The target, a fibronectin type III domain-containing protein from Bacillus: MKSKAVEFVTPPKAPENFQYQDLKNKSVKLTWDTVSGAQKYRVYRFSVKIAEVSNPSWSTTYLTPGTAYNFFVTAVGEGGESKQSNWIYFTAPKE

The starting design, an 89-residue minibinder: SELFKQAKRLLEGKLHLAKKFGKLSPEAAREIFKRQSGIMNEIIDRIRSKEDARELLRLARKVLPYVKDPEMRRRLKNVIRRLERKVNQ

Predicted complex (target, then binder):
């Protein structure tokens, strides 16, 4: 009888230390810790996937000044998609 | 389906935001909730499965008790009403 443990691969752990930095009126950089077993990461804005990236960072120059945003990220590996990271919230400066 | 998964994540986002309401400015929380509701309504219009719409409706009703802000409640009730119409078509 085959062992079910051998055929069952779990998702990666949720990304940790998800942060924003360099926030300006139209731009921001998001970073998080590398997740063991991750093949890629998914970036969610307003709970909608907007990007998939291979490095533990994502940047944009397309923020709307004065707008409040939320984000979270997940890691994706052989066992599927992780749980959500911590959520971050920020308001882009108007200027 | 991808639409169902997206809609479910939006409802989870609304719940998370409702639970964080006291830790954000009310204006920021309302703005984010408004954007999530707009996206949700667009997704609902595209959903063709009544089964998916019924499940989303059940989930949305579970979120409503956590949403205390009157503006945010009205937006969630509008989402619920839109799902109800989809289920009954």
């Amino acid at each position: 009888m085959k062992s079910k443990a051998v055929e069952f691969v779990t998702p990666p752990k949720a990304p940790e230390n998800f942060q924003y930095q360099d926030l300006k009126n139209k731009s921001v950089k998001l970073t998080w810790d590398t997740v063991s077993g991750a093949q890629k990461y998914r970036v969610y804005r307003f709970s909608v996937k907007i990007a998939e990236v291979s490095n533990p960072s994502w940047s944009t120059t397309y923020l709307t000044p004065g707008t409040a945003y939320n984000f979270f990220v997940t890691a994706v590996g052989e066992g599927g998609e992780s749980k959500q990271s911590n959520w971050i919230y920020f308001t882009a400066p108007k200027e | 389906s991808e639409l169902f998964k997206q809609a479910k994540r939006l409802l989870e986002g609304k719940l998370h935001l409702a639970k964080k309401f006291g830790k954000l400015s009310p204006e920021a929380a309302r703005e984010i909730f408004k954007r999530q509701s707009g996206i949700m309504n667009e997704i609902i219009d595209r959903i063709r499965s009544k089964e998916d719409a019924r499940e989303l409706l059940r989930l949305a009703r579970k979120v409503l008790p956590y949403v205390k802000d009157p503006e945010m409640r009205r937006r969630l009730k509008n989402v619920i009403r839109r799902l109800e119409r989809k289920v009954n078509q």

The site combines target strand residues, including Y44, V48, A68, N70 and Y89, with loop residues such as F46, S47 and W87. In the starting design, binder helix 1 meets Y44, S47, E81, W87 and Y89, and the following loop rests on Y89. Helix 2 covers F46, V48, Y89 and the stretch from T67 to N70. All structures and outcomes here are computed; none is measured.

Each step is compared with the baseline, the best design up to that point.

## Step 1: A28M

Swapped into the starting design, A28M is predicted to boost binding. On binder helix 2, A28 only grazes target A68 and T91, whereas M28 packs against A68, Y89 and F90. The longer, flexible side chain probably covers nonpolar surface that alanine cannot reach. A28M joins the baseline.

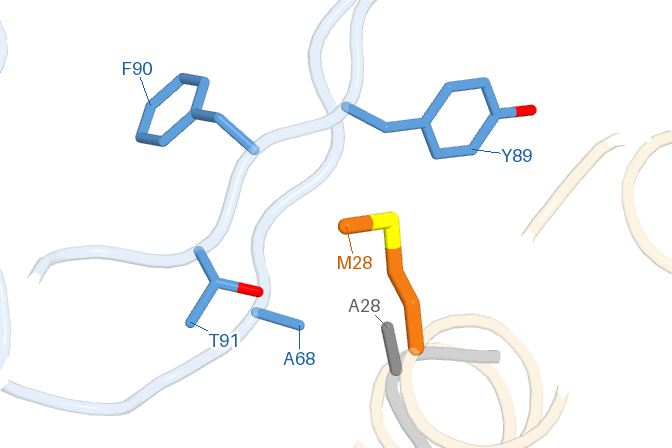
A28M, with the old side chain in gray, the new one in orange, and target A68, Y89, F90 and T91 in blue. Throughout, dashed lines are the polar contacts of just the one model drawn; the description keeps to bonds found in a majority of the models.

## Step 2: R9F

The computed effect of R9F on binding is about null. On binder helix 1, R9 lies against target Y44. F9 keeps that contact, adds F72 and makes a backbone hydrogen bond to S47, which also bonds to binder Q36. These additions bring no evident advantage, and R9 stays.

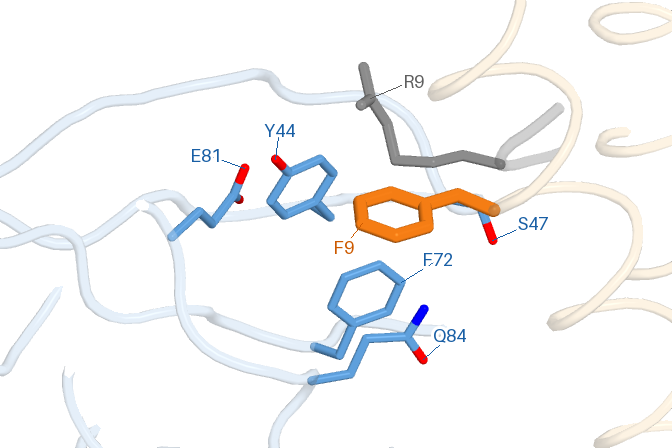
R9F beside target Y44, S47, F72, E81 and Q84.

## Step 3: H16A

The H16A variant is expected to bind less tightly than the baseline. On binder helix 1, H16 rests on target W87 and hydrogen-bonds to Y89. Alanine still touches W87 but cannot make the bond, a loss that new packing between binder K20 and target Y89 apparently does not offset. H16A is dropped.

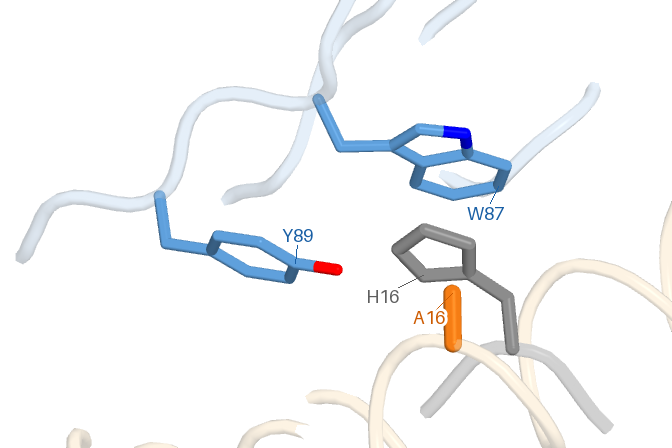
H16A beside target W87 and Y89.

## Step 4: M28L

For M28L, the predicted binding outlook is negative. Binder M28 spans target A68, Y89 and F90, but L28 reaches only A68. Both side chains are hydrophobic, so the difference probably lies in shape: the shorter, branched leucine falls short of the aromatic residues. M28 stays.

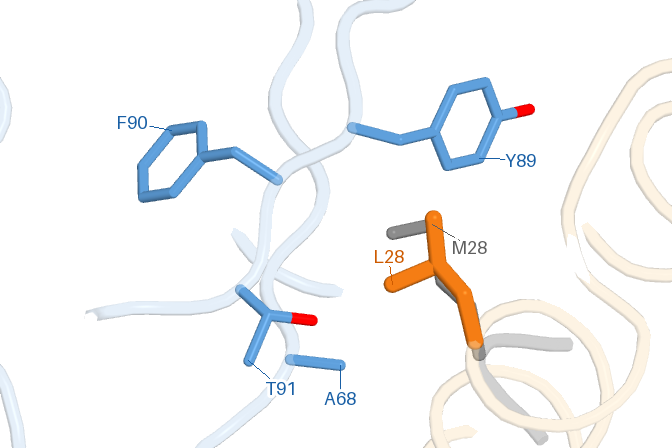
M28L beside target A68, Y89, F90 and T91.

## Step 5: R35D

With R35D, the modelled interface is far worse than the baseline's. On binder helix 2, R35 lies against target F46; the variant has no reliable placement on the target. Arginine's long chain and positive charge generally suit an aromatic neighbor, and aspartate offers neither, which may explain the loss. R35 stays.

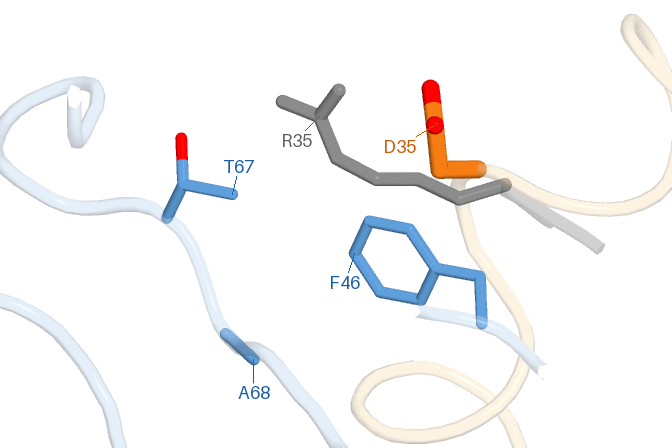
R35D, laid onto the earlier design's pose, with target F46, T67 and A68.

## Step 6: G13S

Introduced into the baseline, G13S is predicted to impair binding. On binder helix 1, G13 has only marginal contact with target S47 and W87. Serine hydrogen-bonds to S47 and packs against W87, so the contacts do not explain the decline. There may be little room for a side chain here. G13 stays.

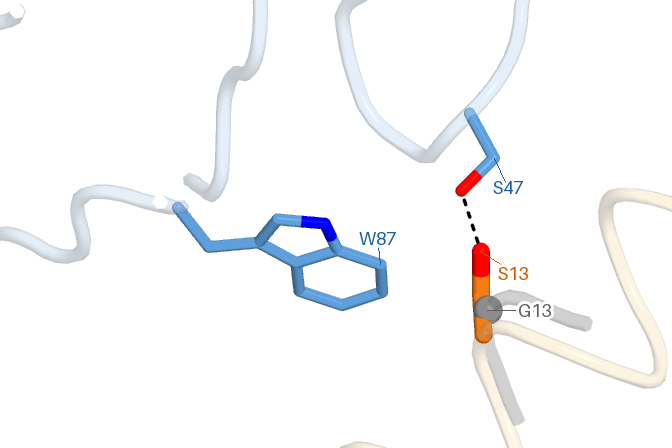
G13S beside target S47 and W87.

## Step 7: I32M and I39F

Together, I32M and I39F have a roughly neutral computed effect on binding. On binder helix 2, M32 keeps the isoleucine's contacts with target A68, Y69, N70 and Y89 but loses F46. F39 picks up F46 while retaining V48, so the substitutions may offset each other. Binder L17 also gains contact with target W87, and binder Q36 a hydrogen bond to N70. Neither substitution is carried forward.

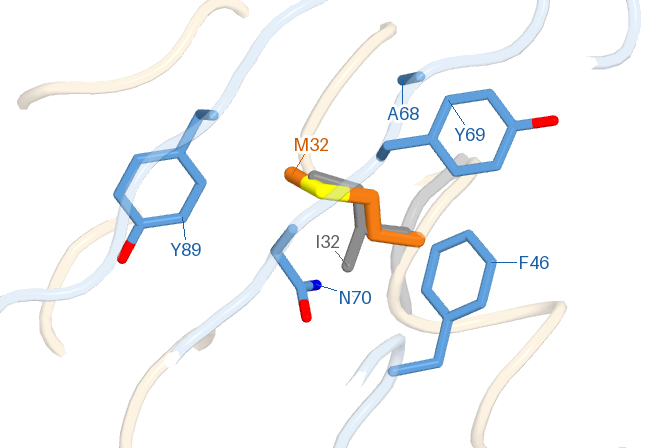
I32M beside target F46, A68, Y69, N70 and Y89.

## Step 8: E12D and H16D

The variant carrying E12D and H16D is expected to bind more tightly than the baseline. On binder helix 1, E12 skims target Q84, and D12 skims both Q84 and W87. D16, like the histidine, packs against W87 and hydrogen-bonds to Y89. Binder R9 gains a backbone hydrogen bond to target S47 and a salt bridge with E81.

The smaller side chains may let the helix seat better, and aspartate is a good acceptor for a tyrosine hydroxyl, but neither substitution can be credited alone. Both join A28M in the baseline.

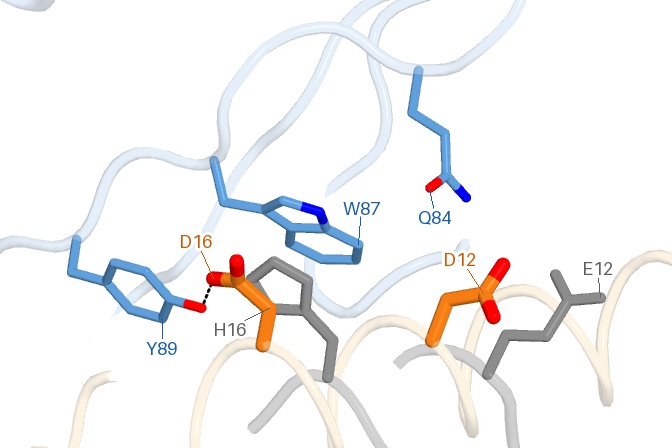
H16D and E12D beside target Q84, W87 and Y89.

## Step 9: L17I

The predicted binding outlook for L17I is positive. At this position on binder helix 1, both leucine and isoleucine pack against target Y89. Elsewhere, binder Q36 gains a hydrogen bond to target N70, although the same bond appears in step 7 without a net benefit. Isoleucine's different branching may refine the fit around Y89. The baseline now carries E12D, H16D, L17I and A28M.

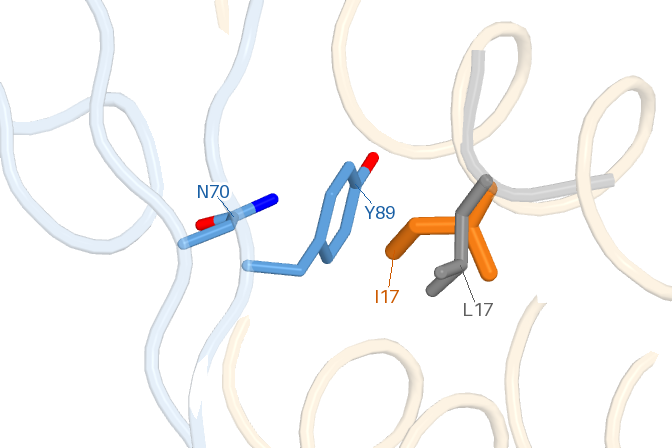
L17I beside target N70 and Y89.

## Step 10: I39K

I39K gives a modelled interface much poorer than the baseline's. Binder I39 packs against target V48, which lysine scarcely contacts, and binder Q36 loses its hydrogen bond to target N70. Since phenylalanine is tolerated here in the step 7 pair, V48 appears to need a nonpolar partner. I39 stays.

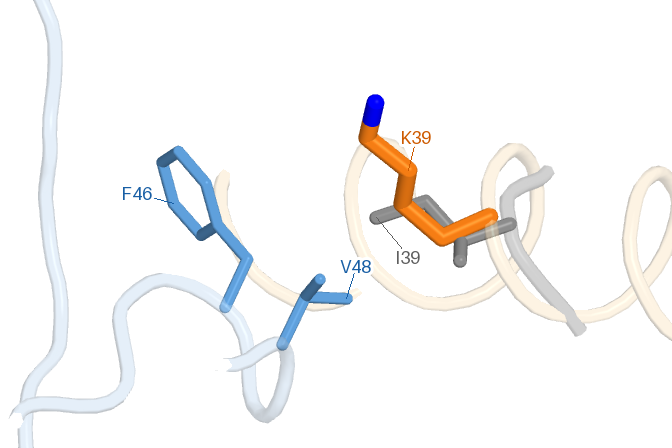
I39K beside target F46 and V48.

## Step 11: D16N and E31K

Placed together in the baseline, D16N and E31K are predicted to impair binding severely. Binder D16 contacts target W87 and hydrogen-bonds to Y89, while E31 on helix 2 packs against target A68 and bonds to its backbone. No dependable complex emerges for the variant. Both carboxylates are removed, and lysine cannot accept a hydrogen bond as glutamate can, but either substitution could be responsible. Both are dropped.

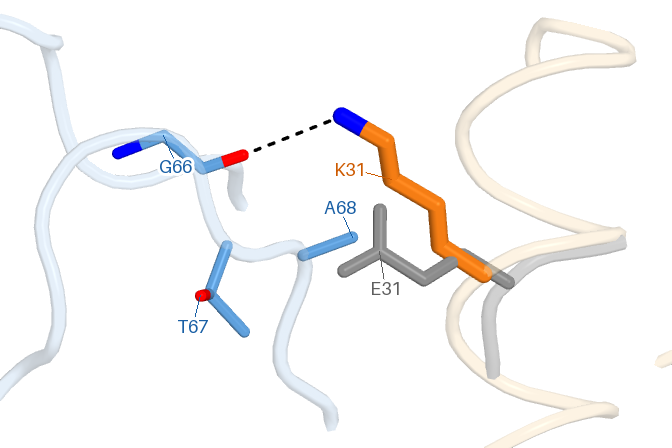
E31K beside target G66, T67 and A68.

## Step 12: R9E and D12Q

The computed effect of R9E with D12Q on binding is strongly unfavorable. In the current baseline, binder R9 lies against target Y44 and F72 with a backbone hydrogen bond to S47, and binder D12 hydrogen-bonds to Q84. The variant's position is too uncertain to assign contacts. Reversing the charge at position 9 may repel target E81, though the share due to D12Q is unknown. Neither is kept.

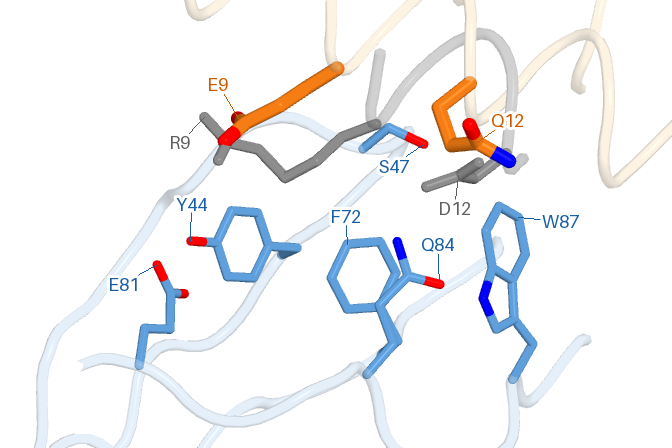
R9E and D12Q beside target Y44, S47, F72, E81, Q84 and W87.

## Step 13: D12M and I32A

The variant with D12M and I32A is expected to bind far less tightly than the baseline. Binder D12 hydrogen-bonds to target Q84, and binder I32 sits among F46, A68, Y69, N70 and Y89; the variant cannot be placed with confidence. Alanine probably leaves a gap at the center of the interface, and methionine is a poor hydrogen-bond partner. The effects cannot be separated, and both substitutions are dropped.

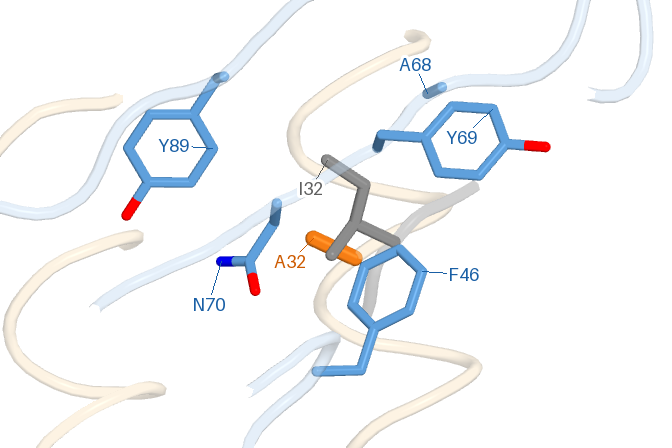
I32A beside target F46, A68, Y69, N70 and Y89.

## Step 14: M28Y

For M28Y, the predicted binding outlook is strongly negative. Binder M28 fits against target A68, Y89 and F90, whereas tyrosine yields no convincing bound arrangement. Its rigid ring may be too bulky for this space. Taken with alanine and leucine, the result suggests that the position needs both reach and flexibility. M28 stays.

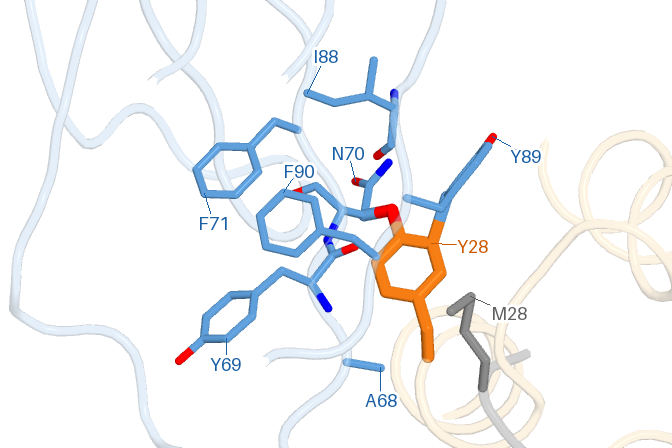
M28Y beside target A68, Y69, N70, F71, I88, Y89 and F90.

## Step 15: L24R

With L24R, the modelled interface falls far below the baseline's. In the binder loop, both leucine and arginine touch target Y89, but other contacts shift. Binder I32 loses target F46, binder Q36 switches its hydrogen bond from N70 to S47, and binder D16 gains packing against Y89. A long, charged side chain in place of leucine may disturb the seating of both helices. L24 stays.

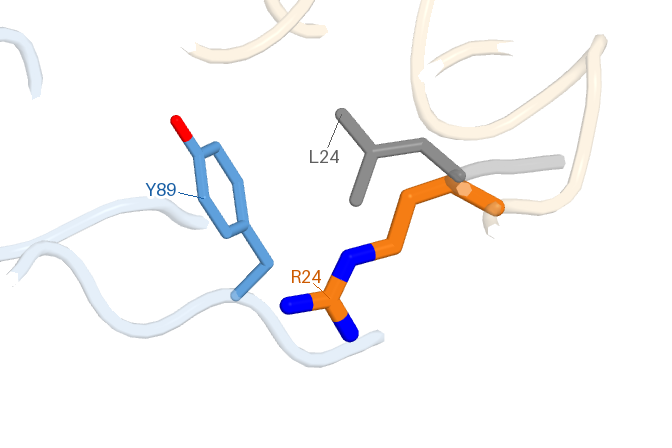
L24R beside target Y89.

## Step 16: D16L and L24V

Swapped into the baseline, D16L and L24V are predicted to weaken binding greatly. Binder L16 still rests on target W87 but loses the hydrogen bond to Y89, while V24 keeps the loop's contact with Y89. The hydrogen bonds from binder R9, D12 and Q36 to target S47, Q84 and N70 also disappear. New packing of binder L10 on V48 and K20 on Y89 does not appear to compensate. As in step 3, a nonpolar residue 16 may be at fault, but L24V could contribute. Neither is kept.

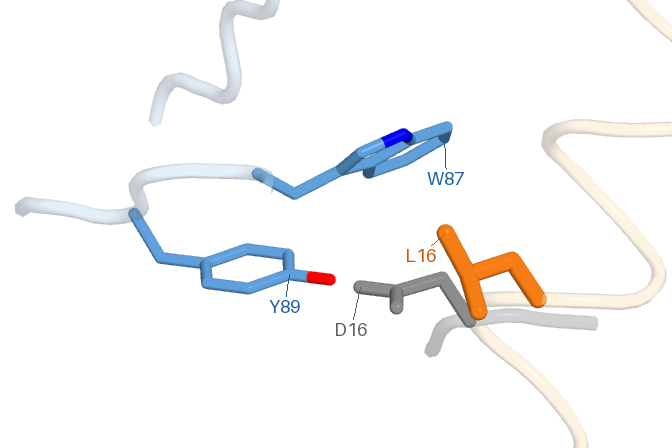
D16L beside target W87 and Y89.

## Step 17: Q36E

Q36E has a strongly unfavorable computed effect on binding. On binder helix 2, glutamate and glutamine both pack against target F46 and hydrogen-bond to N70, so the direct contacts do not explain the result. Elsewhere, binder I32 loses target Y69 and I39 loses V48, while binder Q6 gains packing and L10 a backbone hydrogen bond with S47. The cost of partly burying a charge may displace helix 2. Q36 stays.

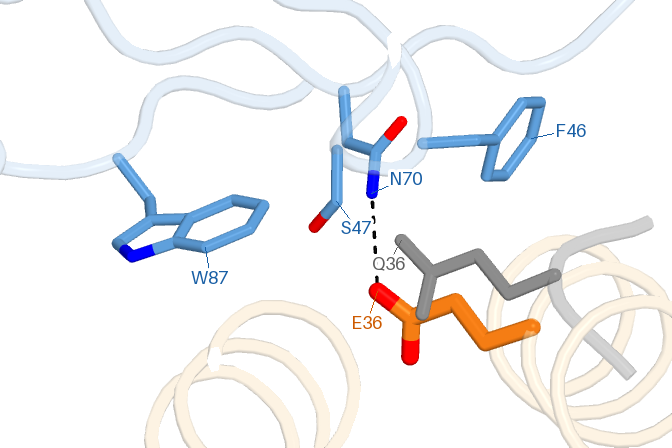
Q36E beside target F46, S47, N70 and W87.

## Final design and target preferences

The best design overall is the one from step 9, carrying E12D, H16D, L17I and A28M. It is predicted to be far better than the starting design, and its interface is modelled with confidence.

The final sequence: SELFKQAKRLLDGKLDIAKKFGKLSPEMAREIFKRQSGIMNEIIDRIRSKEDARELLRLARKVLPYVKDPEMRRRLKNVIRRLERKVNQ

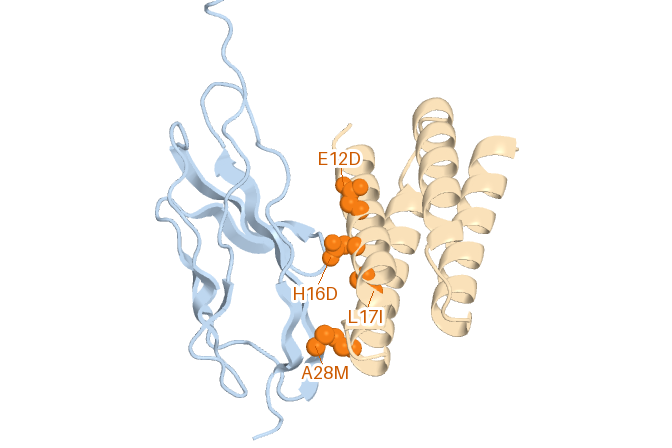
The final complex, with the target in pale blue, the binder in pale orange, and side chains that differ from the start as orange spheres.

The predictions favor a closely fitted hydrophobic center over target A68 and Y89, formed by binder I17, L24, M28 and I32. Shape matters here: isoleucine outperforms leucine at 17, and methionine outperforms alanine, leucine and tyrosine at 28. Around target F46, V48 and N70, they favor a long, positive R35, a neutral, hydrogen-bonding Q36 and a nonpolar residue at 39.

Along binder helix 1, they favor arginine or phenylalanine at 9 against target Y44, and glycine over serine at 13. Aspartates at 12 and 16, which bond to target Q84 and Y89, are favored as a pair. Binder E31 supplies a hydrogen bond to the backbone of target A68, though its importance, like that of I32, is inferred from paired substitutions.

The predictions argue most directly against a positive charge at 24 or 39, a negative charge at 35 or 36, and a bulky ring at 28. They also disfavor giving up the hydrogen bond at 16. Paired substitutions advise caution with an acid at 9, lysine at 31 and alanine at 32. Added contacts alone do not ensure better predicted binding, as R9F and G13S show; each side chain's size and charge must also suit its part of the site.